Biochemist: The target is a post-transcriptional regulator from Bacillales.

Target sequence: MPEHELMQCIEELCNSKAREFRMYGYENVTGEQVWACVSENYRRGWPRLNRLVNDIISLKANRFMNWLMLSVYKDDDDKNEKK

Starting minibinder: DKIKKLFIKFLFAANKLLETGDMDVKTKKKELFKIYNEFTKEISEELEKAKSEDELKRVLIIRDYFKIVFKIILKTFEKKLKKEKKKKKKKKKK

Backbone model:
Amino acid sequence: MPEHELMQCIEELCNSKAREFRMYGYENVTGEQVWACVSENYRRGWPRLNRLVNDIISLKANRFMNWLMLSVYKDDDDKNEKK
Amino acid sequence: DKIKKLFIKFLFAANKLLETGDMDVKTKKKELFKIYNEFTKEISEELEKAKSEDELKRVLIIRDYFKIVFKIILKTFEKKLKKEKKKKKKKKKK
């Protein structure tokens, strides 16, 4: 797990990525959403620092939006299944 | 576009410094500052070239990426320097 100071820098990077997406017109994007999307694969193990940085910076808007839409479908599917 | 290519070049150069094993950390830090300064100059040129608000916003976002990535890598090198000093003190005492 990265140290506290390093995690703060990673949060700044995610916030900058969210700002990039908002510039493209995705107005409700947050750094927390960017982090959630990028870190999904890190349950298996934390990557080296250079890969972590690259994963955040190289995140494509279409991949992020697809991930976000799947999260909405999961919530809707859970509601429908329970009802 | 040109500004995205500049950032990719910076990432590549910075990653090589992180992975180079035969260069001492003080030299790596010096090279990092040199690379950062070079790309900062190129970013400033692109800021002057920007003719639209959208172009300006794009260049400013990339400039922010340069600053943040530089900070992350610099903190990593400073930690490695502290480790090296600690190891040298331990060897000296023995």

Structural biologist: Every structure and binding outcome here comes from prediction, not measurement.

Biochemist: Binder K79, on helix 3, lies against target E3 and forms a salt bridge with it. Would you expect K79->I to help engagement?

Structural biologist: Yes, it should help, and this mutant becomes the reference. I79 still touches target E3 and also reaches L6, while binder K83 takes over the salt bridge. Binder R58 and T76 lose their respective contacts with target M23 and L49. The likely gain is a hydrophobic contact made without sacrificing the charge pair.

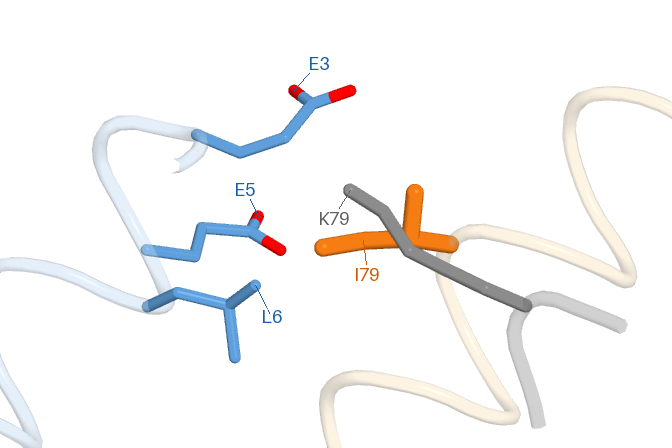
K79->I beside target E3, E5 and L6, with the old side chain gray, the new one orange and target residues blue. Here and below, any dashes link polar atoms that lie close in one sampled model; the text counts only contacts that most of the models share.

Biochemist: Binder Y65, also on helix 3, rests against target L13, S16, K17, E20 and I57, and hydrogen bonds to E20. Is complex formation favoured or disfavoured by Y65->F?

Structural biologist: Disfavoured in the prediction, with no reliable bound arrangement. Phenylalanine keeps the ring but lacks the hydroxyl, which suggests that the hydrogen bond matters.

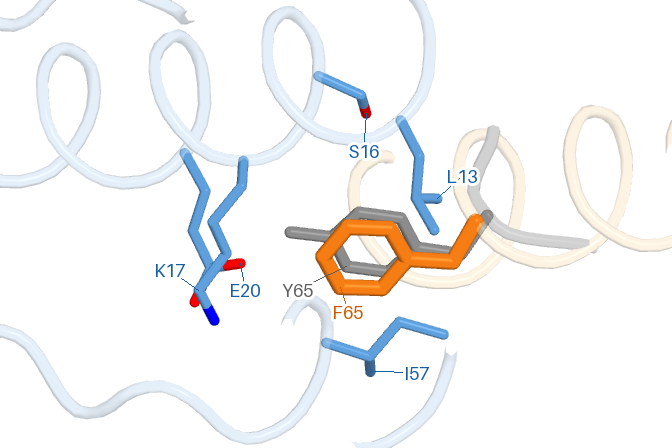
Y65->F with target L13, S16, K17, E20 and I57.

Biochemist: At that same site, does the Y65->E mutant bind more tightly than the reference?

Structural biologist: No, predicted binding is weaker, and its placement is uncertain. Glutamate probably fits poorly because it removes the ring and brings negative charge near target E20.

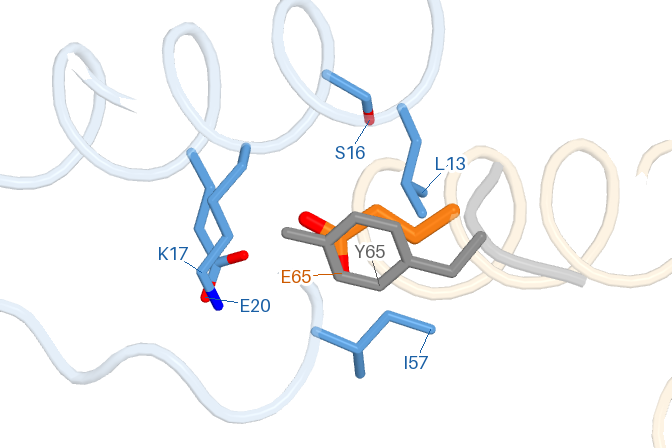
Y65->E with target L13, S16, K17, E20 and I57.

Biochemist: Binder K71, on helix 3, touches target C9 and forms a salt bridge with E12. Is K71->G a poorer binder than the reference?

Structural biologist: Yes, it is predicted to be poorer, with no dependable docking. Glycine has no side chain to make either contact, and its flexibility may also loosen the helix.

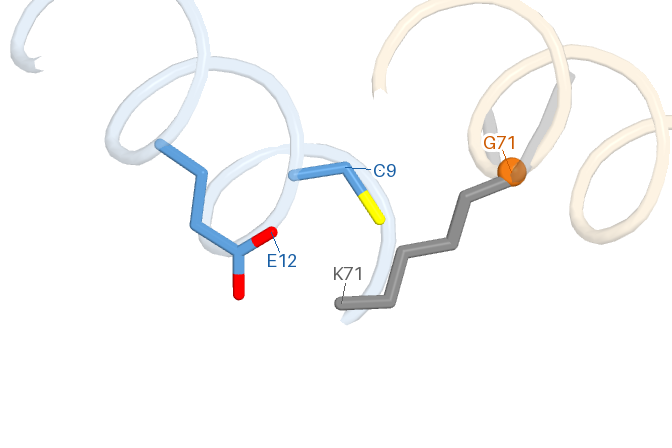
K71->G with target C9 and E12.

Biochemist: Binder K4, on helix 1, has no consistent partner on the target. Would you expect K4->H to help engagement?

Structural biologist: No, modelled engagement seems unaffected, so K4 stays. Histidine finds no lasting contact either, as suits a position outside the interface.

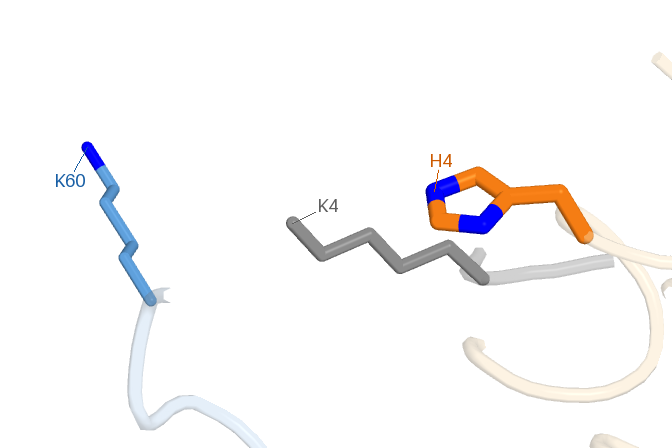
K4->H with target K60.

Biochemist: Back to binder Y65 and its hydrogen bond to target E20. Does Y65->R favour or disfavour the complex?

Structural biologist: It is predicted to disfavour it, and no clear binding geometry emerges. Arginine could in principle pair with target E20, but its flexible, charged chain is probably a poor substitute for a ring against target L13 and I57.

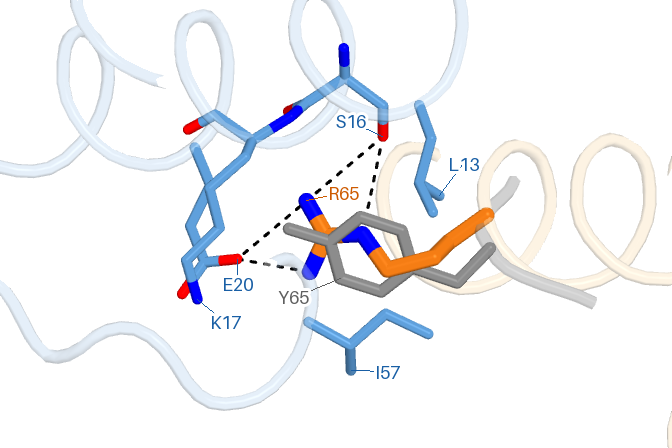
Y65->R with target L13, S16, K17, E20 and I57.

Biochemist: Binder K57, on helix 3, touches target M23. With the tyrosine changed too, does K57->E/Y65->F bind more tightly than the reference?

Structural biologist: No, computed binding is weaker, and the new contacts cannot be trusted. Y65->F was unfavourable alone and could account for this, leaving the effect of K57->E unknown.

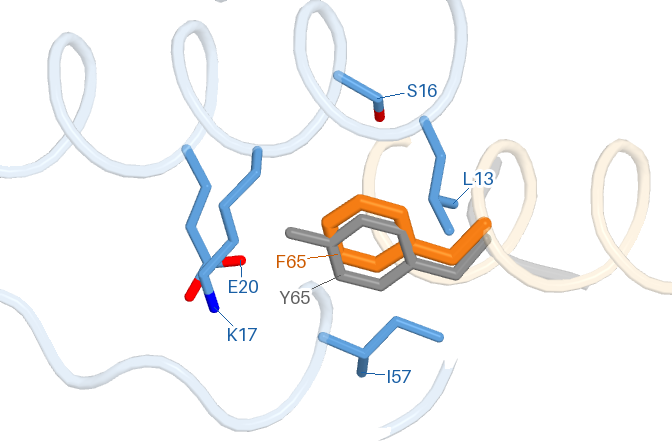
Y65->F with target L13, S16, K17, E20 and I57.

Biochemist: Binder F7, on helix 1, leans on target I57. Is F7->M a poorer binder?

Structural biologist: No, it is predicted to be equivalent, and the reference keeps F7. Methionine maintains that contact, although the salt bridge from binder K83 to target E3 disappears. This spot apparently accepts a hydrophobic side chain without a ring.

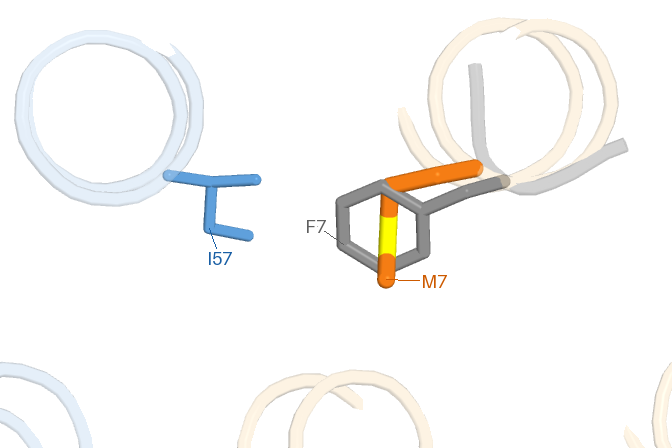
F7->M with target I57.

Biochemist: Binder I79 sits against target E3 and L6. Should I79->T help engagement?

Structural biologist: No, it is expected to hinder it, and the binder has no well-defined position. Threonine is branched like isoleucine but smaller and more polar, so it probably covers target L6 less well.

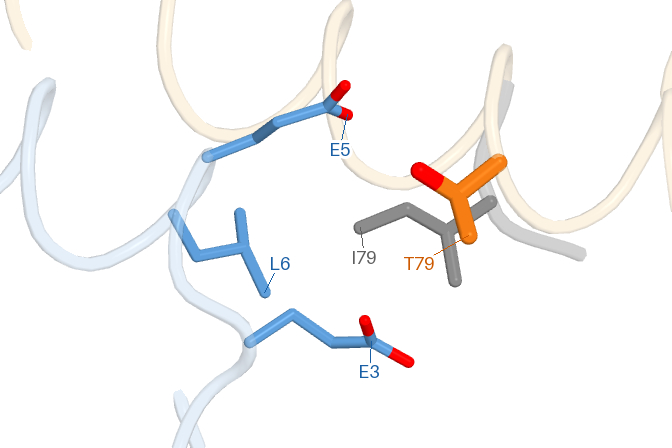
I79->T laid onto the reference pose, with target E3, E5 and L6.

Biochemist: Y65->D/I79->R changes both the binder's ring beside target E20 and its isoleucine beside target L6. Is complex formation favoured or disfavoured?

Structural biologist: Strongly disfavoured in the prediction, with no credible arrangement. Aspartate may repel target E20, while arginine puts charge at a hydrophobic contact. Their shares of the loss cannot be separated.

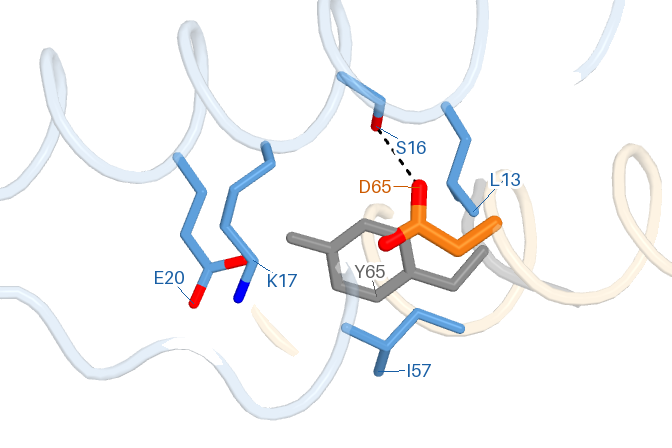
Y65->D with target L13, S16, K17, E20 and I57.

Biochemist: Binder K75, on helix 3, only grazes target E5, L6 and C9, while binder Y65 bonds to target E20. Does Y65->H/K75->E bind more tightly than the reference?

Structural biologist: No, it should bind more weakly, and its modelled contacts are unreliable. Histidine may be too short to replace tyrosine, and glutamate may be unwelcome near target E5. Either could be responsible.

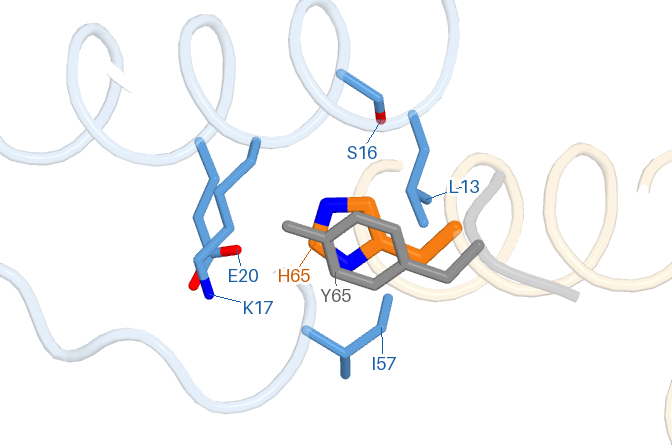
Y65->H with target L13, S16, K17, E20 and I57.

Biochemist: Binder Y65 offers target E20 a hydroxyl, and serine has one too. Is Y65->S a poorer binder?

Structural biologist: Yes, poorer by prediction, with no settled placement. Serine presumably can neither reach as far nor fill the ring's space. Taken with Y65->F, this suggests the site needs ring and hydroxyl together.

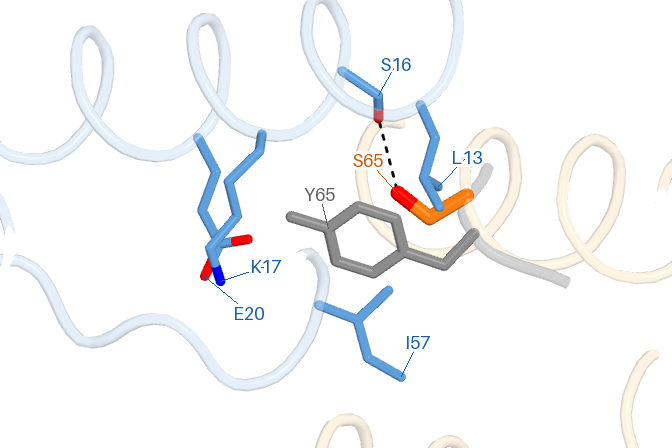
Y65->S with target L13, S16, K17, E20 and I57.

Biochemist: Binder I72, two helical turns beyond that tyrosine, contacts target C9 and L49. Would you expect Y65->A/I72->V to help engagement?

Structural biologist: No, I would expect it to hinder engagement greatly. No trustworthy complex emerges. Both mutations shrink side chains and may leave gaps, but the cost of valine alone is unknown.

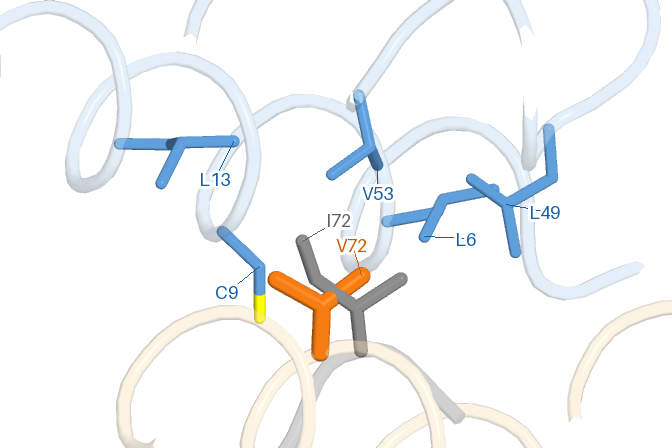
I72->V with target L6, C9, L13, L49 and V53.

Biochemist: Binder R58, on helix 3, just brushes target Y24. Does R58->W favour or disfavour the complex?

Structural biologist: Neither, as modelled, so R58 stays. Tryptophan lies against target E20, M23 and Y24, and binder L11 gains contact with target I57. The contacts do not explain why this brings no benefit.

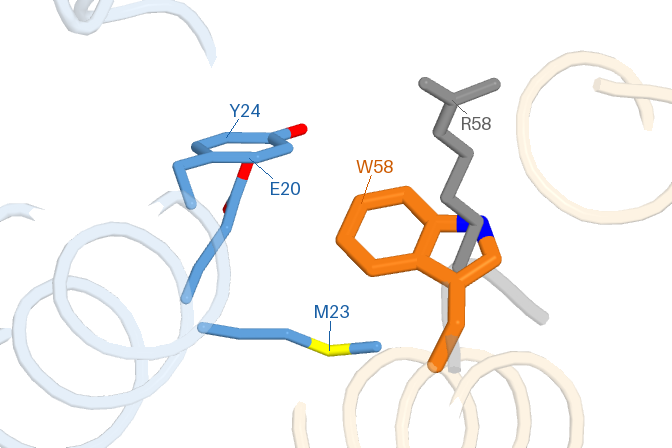
R58->W with target E20, M23 and Y24.

Biochemist: Binder N15, on helix 1, touches target N50. Does N15->F bind more tightly than the reference?

Structural biologist: Yes, it is predicted to bind far more tightly, and it becomes the reference, retaining I79. F15 keeps the contact with target N50 and adds L49 and V53. The ring probably covers a hydrophobic patch that the small, polar asparagine left underused.

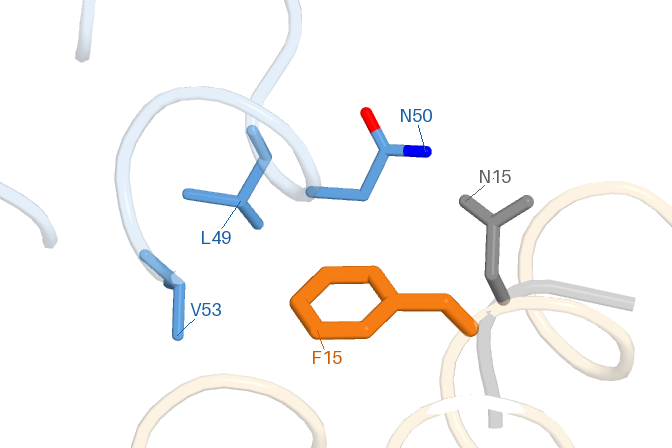
N15->F with target L49, N50 and V53.

Biochemist: Binder L11, on helix 1, skims target V53 and N54, while binder E78, on helix 3, has no regular target contact. Is L11->F/E78->K a poorer binder than this reference?

Structural biologist: No, it is predicted to be better, and both mutations enter the reference. F11 settles against target N50, V53 and N54, and binder I79 regains contact with target L6. K78 has no stable partner. The ring may extend the packing beside binder F15, and lysine may suit the acidic target at longer range, but neither mutation is isolated.

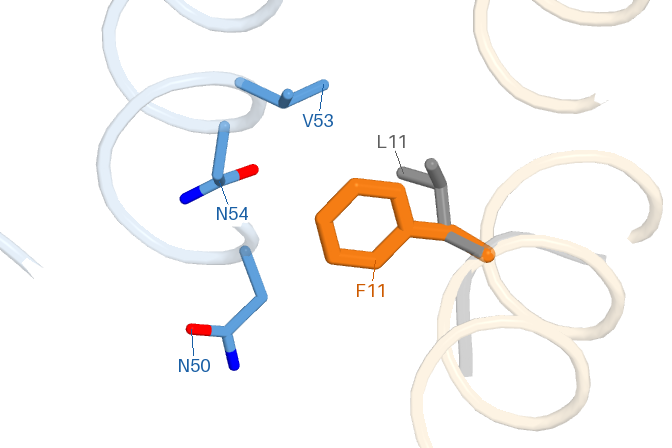
L11->F with target N50, V53 and N54.

Biochemist: The binder's own L6, on helix 1, makes no persistent target contact. Would L6->I help engagement?

Structural biologist: No, predicted engagement is about the same, and the reference stands. Isoleucine also stays off the target, probably making this a neutral exchange of similar side chains.

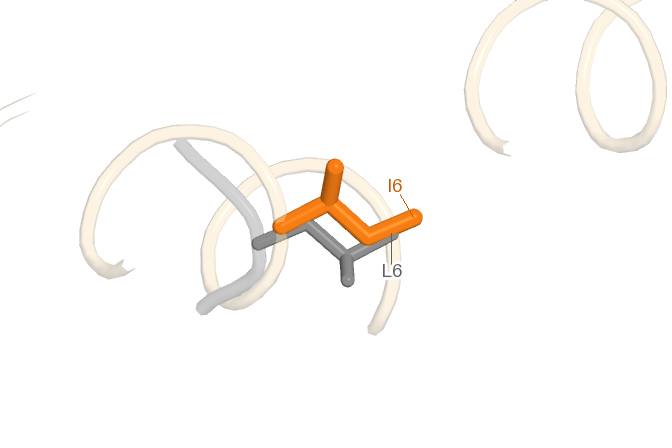
L6->I on the binder, with no target residue close enough to draw.

Biochemist: Binder F7 touches target I57, and binder D64, on helix 3, forms a salt bridge with target R19. Is the complex favoured or disfavoured by F7->W/D64->W?

Structural biologist: Disfavoured, according to the prediction. W7 still meets target I57, while W64 trades the salt bridge for contact with target M23. Binder I61 and Y65 gain packing against target Y24 and E20 respectively, and binder K82 pairs with target E5, but binder K71 leaves target C9. The lost salt bridge may outweigh these gains, or either tryptophan may be too bulky.

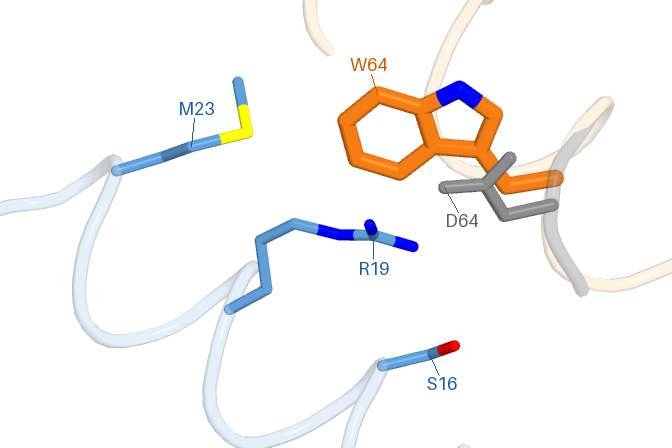
D64->W with target S16, R19 and M23.

Biochemist: Binder D64 pairs with target R19, and binder Y65 contacts target L13, S16, K17 and I57 while bonding to E20. Does D64->S/Y65->L bind more tightly than the reference?

Structural biologist: No, predicted binding is far weaker, with no reliable geometry. Serine cannot form the salt bridge, nor leucine the hydrogen bond, so the binder probably loses neighbouring anchors at once.

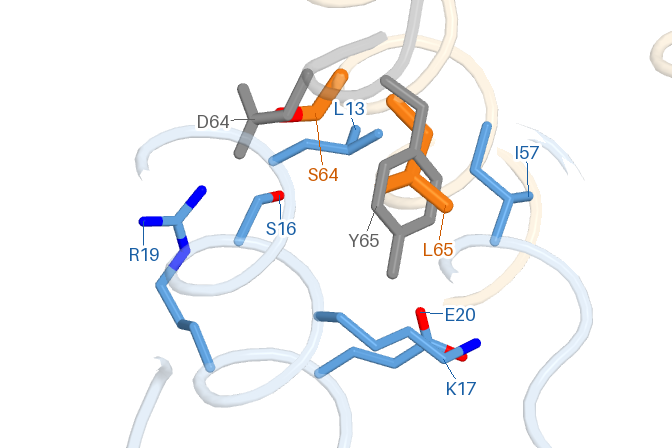
D64->S/Y65->L with target L13, S16, K17, R19, E20 and I57.

Biochemist: Which design is best overall?

Structural biologist: The one carrying L11->F/N15->F/E78->K/K79->I. It is predicted to bind far better than the start, with a confidently modelled interface.

Final sequence: DKIKKLFIKFFFAAFKLLETGDMDVKTKKKELFKIYNEFTKEISEELEKAKSEDELKRVLIIRDYFKIVFKIILKTFKIKLKKEKKKKKKKKKK

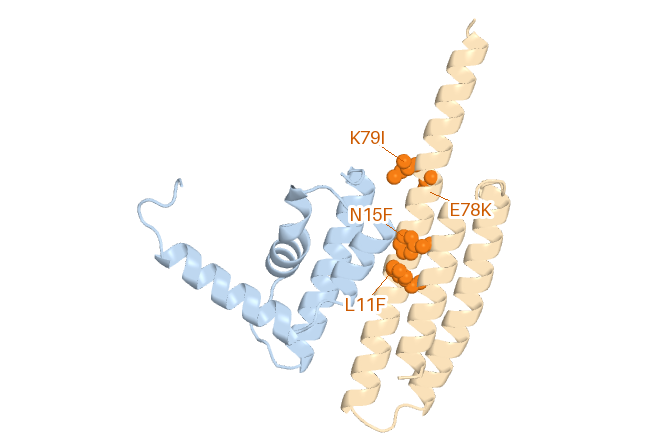
The final complex, with the target pale blue, the binder pale orange and side chains that differ from the start as orange spheres.

Biochemist: What does this target want from a binder?

Structural biologist: On binder helix 1, the predictions favour hydrophobic side chains facing target L49, N50, V53, N54 and I57. Phenylalanine at 15 has the clearest support, phenylalanine at 11 is supported only together with K78, and position 7 accepts phenylalanine or methionine.

On helix 3, they favour tyrosine at 65, with its ring against target L13 and I57 and its hydroxyl at target E20, and isoleucine at 79 against target L6. Binder I61, I68 and I72 supply further packing, while binder K71 and D64 pair with target E12 and R19 respectively. Of those five, only K71 is changed on its own.

The predictions argue against replacing binder Y65, putting glycine at 71 or putting threonine at 79. Bulk alone is not enough either, since tryptophan near target M23 brings no predicted gain, whereas a ring over target L49 and V53 brings a large one.